# A two-helix interface with a tail assembly chaperone

A glutamine offers its polar amide amid the leucines and methionines of this site on a tail assembly chaperone from a viral metagenome. An 87-residue minibinder lays two helices against it.

Target sequence, possibly one domain of the protein: MNLLAKAEPTYLKLADGEDYEIPVLNLTTLANIEKTMGFGLARLQTKMIEETATTLRLTIYALLHETNPKLSLEEVGELVTFDVMKDVSEVLSKVLSIAM

Starting binder: DEEAKKEFAEAVERYLEEVERGNEEMEEAKKRLKERLEEVLEGGVSEEEREKAEEMYEVIIGWFDAFSDLVALATKEIEKEERRIAR

Every structure here is modelled, and each verdict on stronger, weaker or unchanged binding comes from computation rather than experiment. Mutations always refer to the binder. Each mutant is compared with the parent sequence, the best design up to that point.

## The second helix and its hydrophobic partners

What do p.Glu18Tyr, p.Val59Tyr, p.Phe67Leu and p.Leu70Phe do together? Predicted affinity falls sharply. Phe70 reaches target Ile33, Leu44, Thr59 and Leu63 but leaves Leu96. Meanwhile, position 18 loses target Arg43, position 59 loses Met85 and Lys86, and position 67 loses Leu44. The new rings may disturb the fit, though no single mutation can be blamed.

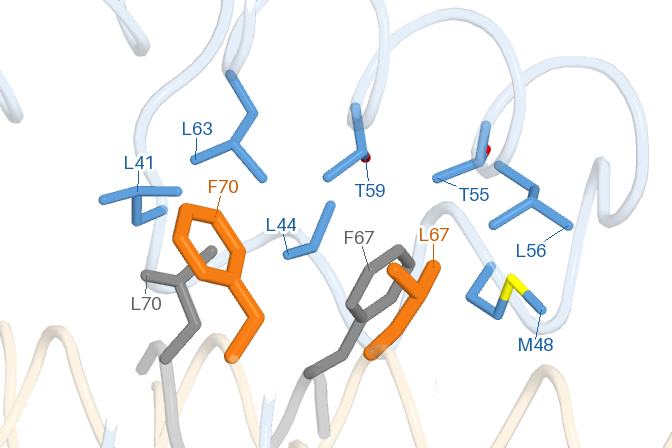
Binder p.Leu70Phe and p.Phe67Leu near target Leu41, Leu44, Met48 and Thr59, with old side chains gray, new ones orange and target residues blue. Dashes in these pictures mark polar contacts in a single prediction; some don't hold up in repeat predictions, and the text doesn't count them.

How does p.Ala72Phe fare with p.Ile78Ala? The mutant is inferior by the score. Phe72 meets only target Met100, as alanine did, while position 78 gives up a faint touch on target Leu27. Target Leu92 trades binder Trp63 for Ala66 and Phe67. These shifts offer no clear explanation.

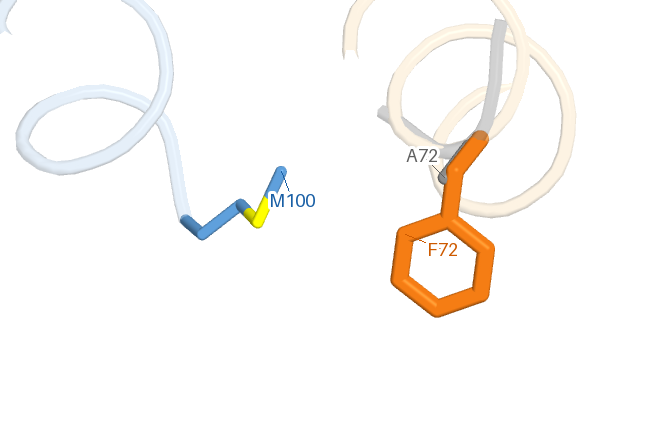
Binder p.Ala72Phe beside target Met100.

What follows from p.Glu18Ser, p.Ala29Tyr, p.Phe67Asn and p.Ala72Met? The modelled interface deteriorates. Asn67 keeps target Leu44 but loses Met48, Leu56 and Thr59, and its amide plausibly suits this oily patch poorly. Ser18 and Met72 merely graze their former partners, and Tyr29 finds nothing beyond target Ile49.

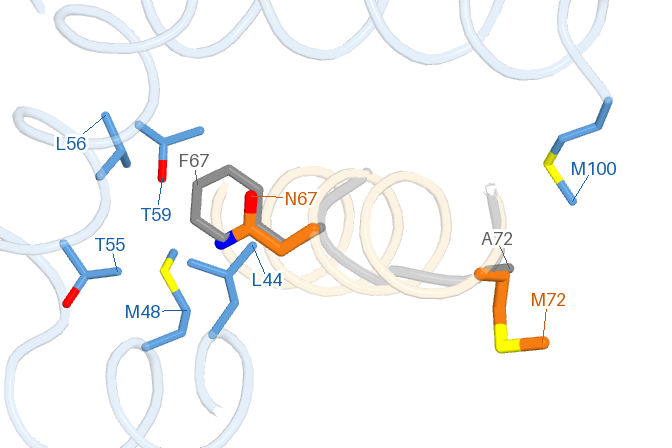
Binder p.Phe67Asn and p.Ala72Met with target Leu44, Met48, Leu56, Thr59 and Met100.

What about p.Leu70Tyr with p.Lys76Glu? The predicted loss is large, and the binder can no longer be placed reliably. In the parent sequence, Leu70 rests against target Leu41 and Leu96, and Lys76 hydrogen-bonds to the backbone of target Met100. Burying a hydroxyl among leucines could be costly, as could reversing the lysine's charge.

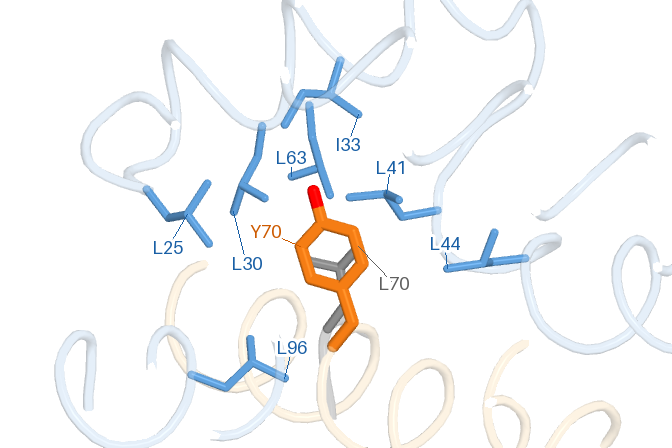
Binder p.Leu70Tyr with target Leu41, Leu44, Leu96 and neighbouring residues.

## Around target Gln45 and Phe82

How does the first helix respond to p.Gly22Thr and p.Met26Asn? This mutant comes out far behind in the prediction. Thr22 adds a hydrogen bond to the backbone of target Ala42, and Asn26 still lies against target Gln45. However, binder Asn23 and Ser68 both lose their hydrogen bonds to that glutamine, a likely cost.

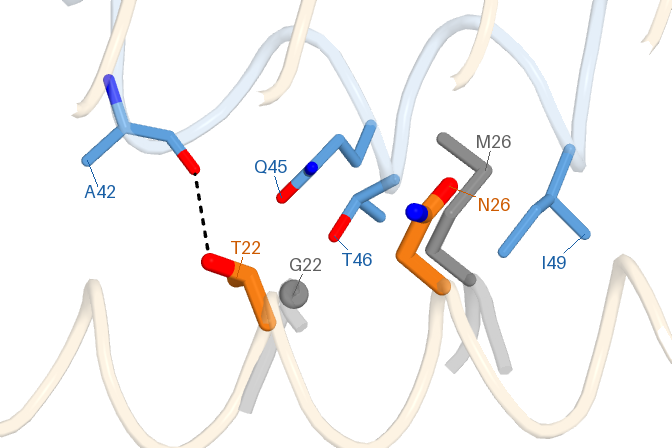
Binder p.Gly22Thr and p.Met26Asn near target Ala42, Gln45, Thr46 and Ile49.

What happens with p.Asn23Leu and p.Glu55Val? Predicted affinity falls. Leucine has no side-chain amide, so position 23 bonds to target Gln45 only through backbone. Val55 keeps target Phe82 and removes a negative charge near target Asp83, but any relief apparently fails to offset the costs.

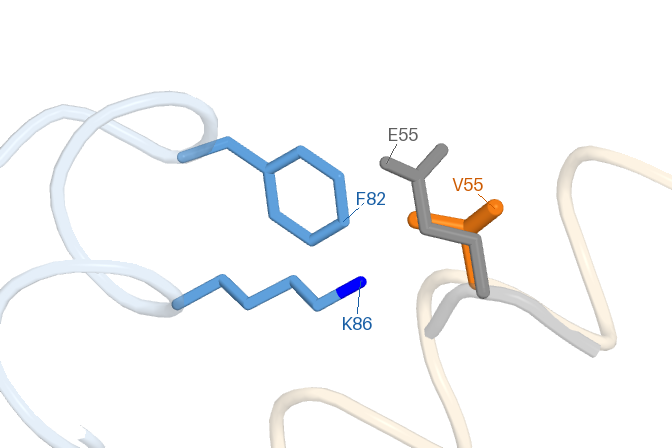
Binder p.Glu55Val near target Phe82 and Lys86.

Where do p.Val59Pro and p.Ser68Ala leave the design? It is far inferior by the score. Pro59 retains target Met85 and Lys86 but loses Phe82, and proline tends to distort helices. Ala68 lacks the hydroxyl that bonded to target Gln45. Either change could account for the drop.

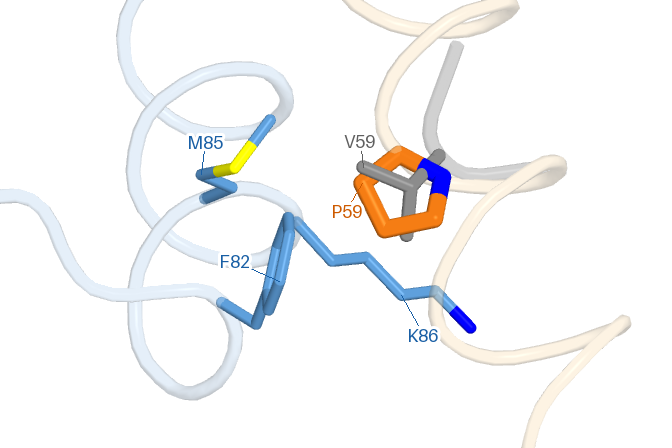
Binder p.Val59Pro with target Phe82, Met85 and Lys86.

## The pocket by target Met85 and the patch by Ala42

What comes of p.Gly22Thr, p.Glu55Ile, p.Trp63Phe and p.Lys76Leu? The result is a predicted loss. Phe63 occupies much of the tryptophan's pocket but misses target Ile60 and cannot donate its hydrogen bond to the Met85 backbone. Ile55 and Leu76 lose steady contact with target Phe82 and Met100, respectively. Thr22 bonds to target Gln45, seemingly too little compensation.

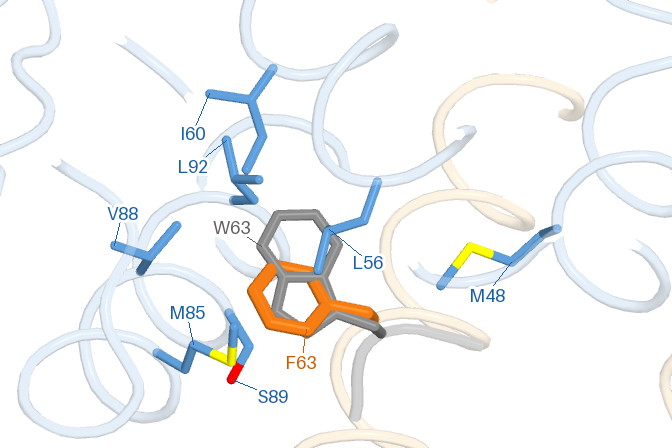
Binder p.Trp63Phe among target Leu56, Ile60, Met85, Val88, Ser89 and Leu92.

How do p.Val19Ser and p.Val71Ile compare with the two valines? They come out behind in the prediction. Ser19 only brushes target Ala42, where valine sat snugly. Ile71 exchanges target Leu44 for Leu41 and Ala42, and binder Ser68 loses its bond to target Gln45. The extra bulk may disturb that polar pairing.

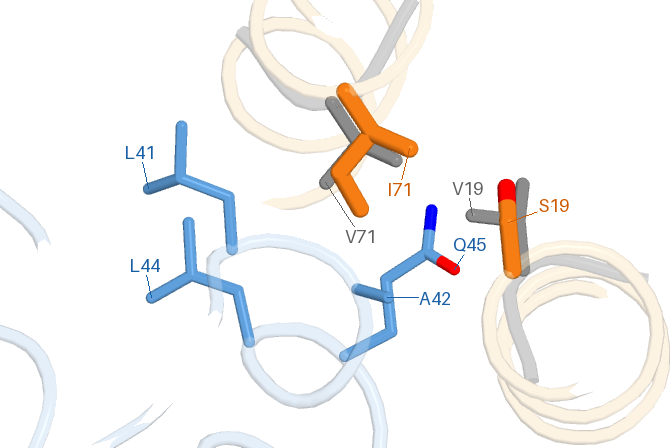
Binder p.Val71Ile and p.Val19Ser around target Leu41, Ala42, Leu44 and Gln45.

What is the effect of p.Trp63Tyr with p.Ile78Thr? Predicted affinity rises, and this mutant becomes the parent sequence. Tyr63 relinquishes target Ile60 and Leu92 but hydrogen-bonds to the backbone at both Met85 and Ser89. A ring with a donor seems to suit this pocket. Thr78, like isoleucine, just skims target Leu27, and its contribution cannot be separated.

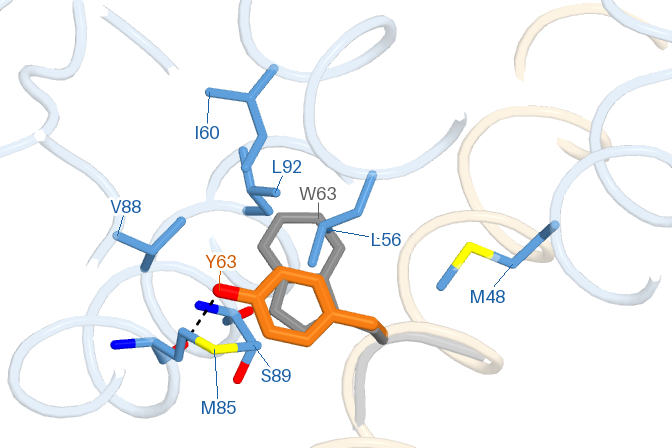
Binder p.Trp63Tyr among target Leu56, Ile60, Met85, Val88, Ser89 and Leu92.

What do p.Tyr15Phe and p.Ala66Val bring? The modelled interface improves, and both are carried forward. Phe15 keeps the tyrosine's contact with target Ala42. Val66 settles against target Ser89, Leu92 and Ser93, along a stretch that alanine hardly reached. Filling that gap is the likelier explanation, although neither mutation is tested alone.

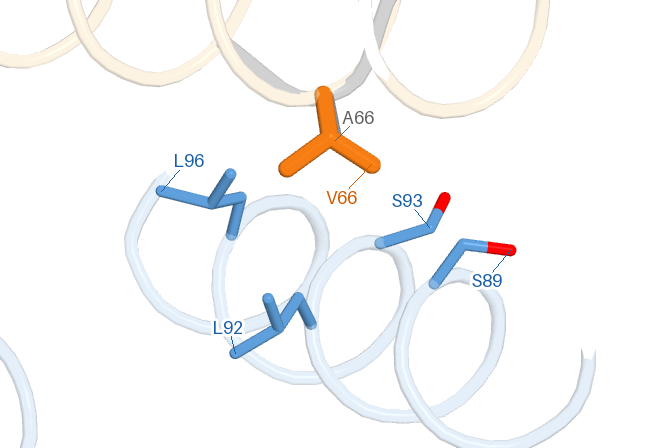
Binder p.Ala66Val facing target Ser89, Leu92, Ser93 and Leu96.

## The centre and edges of the interface

How does the combination of p.Glu25Gln, p.Met56Phe, p.Phe67Leu and p.Leu73Met perform? It is inferior by the score. Gln25 preserves the hydrogen bond to target Thr46, but Phe56 scarcely meets target Phe82, and Leu67 loses target Thr55 and Leu56. Met73 trades target Leu30 and Met100 for Leu96. Looser packing in several places may add up.

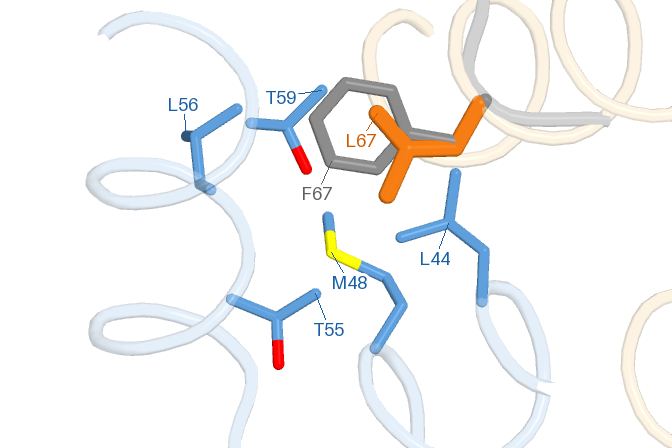
Binder p.Phe67Leu with target Leu44, Met48, Thr55, Leu56 and Thr59.

What results from p.Met26Arg and p.Tyr63Lys? Predicted affinity plunges, and no dependable binding arrangement emerges. In the parent sequence, Met26 covers target Gln45 and Ile49, while Tyr63 sits among target Leu56, Met85 and Val88. Both mutations put positive charges against largely nonpolar surfaces, where shedding water is probably expensive.

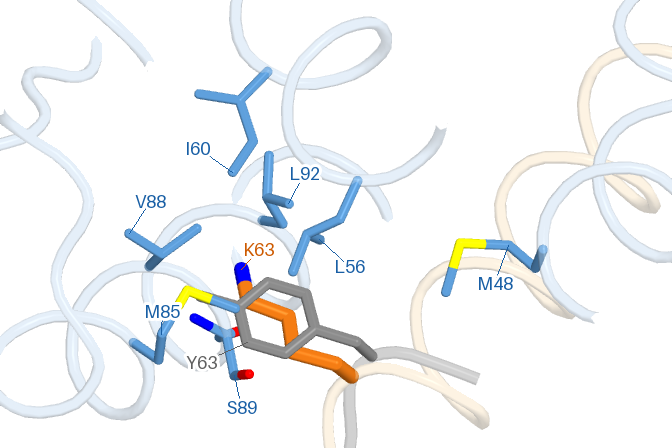
Binder p.Tyr63Lys with target Leu56, Met85, Val88 and Ser89.

What happens when p.Glu25Ala and p.Glu77Asp shorten two glutamates? The modelled interface deteriorates. Ala25 cannot hydrogen-bond to target Thr46, Asp77 only grazes target Leu27 and Leu30, and binder Glu81 loses Leu27 too. Since aspartate keeps the charge, reach may be what matters at position 77.

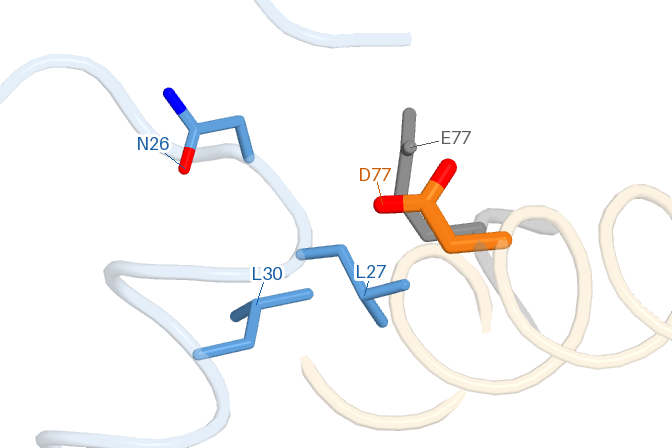
Binder p.Glu77Asp near target Asn26, Leu27 and Leu30.

How do p.Val40Thr, p.Met56Glu, p.Tyr63Trp and p.Phe67Ala fare together? They yield a predicted gain and enter the parent sequence. Ala67 keeps target Leu44 and Met48 and adds Gln45, but withdraws from Thr55, Leu56 and Thr59. The restored Trp63 now reaches target Met48, Thr59, Ile60 and Leu92 and keeps the Met85 backbone bond, suggesting that it uses the vacated room.

Glu56 stays against target Phe82, binder Glu55 gains a salt bridge to target Lys86, and Thr40 has no steady target contact. Leucine and asparagine at 67 appear in mutants with predicted losses, so shrinking that residue is no general rule, and the credit belongs to the combination.

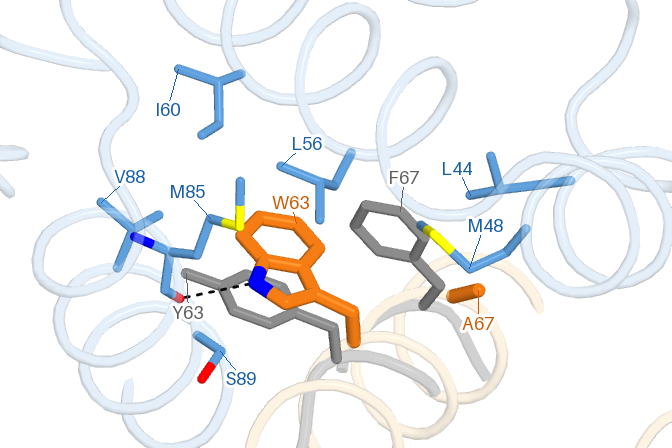
Binder p.Tyr63Trp and p.Phe67Ala among target Leu44, Met48, Leu56, Ile60 and Met85.

What do p.Ile60Asp and p.Lys76Phe change? Predicted affinity holds about level, and the parent sequence stays. Asp60 is as marginal to target Thr52 as isoleucine was. Phe76 replaces hydrogen bonds to the backbone of target Ala99 and Met100 with packing against Met100, possibly an even trade.

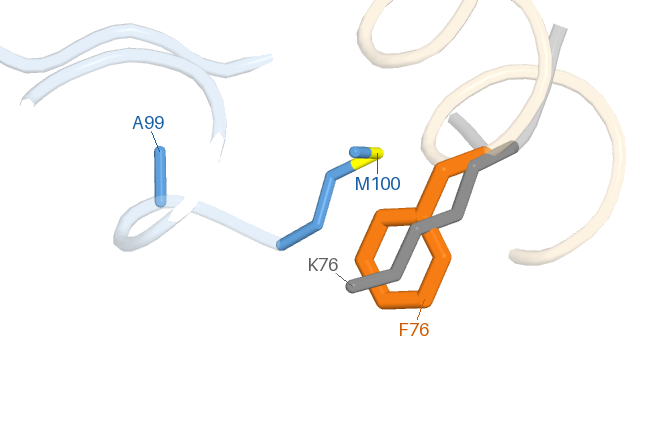
Binder p.Lys76Phe beside target Ala99 and Met100.

## What the target asks of a binder

The best design carries p.Tyr15Phe, p.Val40Thr, p.Met56Glu, p.Ala66Val, p.Phe67Ala and p.Ile78Thr. It is far superior to the starting binder by the score, and its interface is modelled with confidence.

Final binder: DEEAKKEFAEAVERFLEEVERGNEEMEEAKKRLKERLEETLEGGVSEEEREKAEEEYEVIIGWFDVASDLVALATKETEKEERRIAR

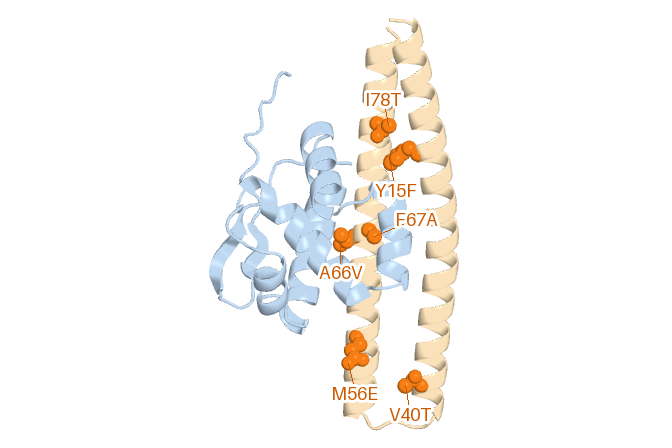
The final complex, with the target pale blue, the binder pale orange and side chains that differ from the start as orange spheres.

Although mutations always come in groups, patterns emerge. The predictions favor an aromatic hydrogen-bond donor at binder position 63, reaching the target's Met85 backbone: tyrosine alongside Phe67, or, in the best design, tryptophan alongside Ala67. They favor modest aliphatic side chains nearby, with binder Val59 on target Phe82 and Met85, Val66 on Leu92, Leu70 on Leu44 and Leu96, and Leu73 on Leu25 and Leu30.

Around target Gln45, they favor hydrogen bonds from binder Asn23 and Ser68, flanked by nonpolar Val19, Met26 and Val71. At the edges, long glutamates suit binder positions 25, 55 and 77, reaching target Thr46, Lys86 and Leu27, respectively.

The changes to avoid are those found in mutants with large predicted losses: positive charges at binder positions 26 and 63, proline or tyrosine at 59, aromatic rings at 70, and mutations that break the hydrogen bonds to target Gln45.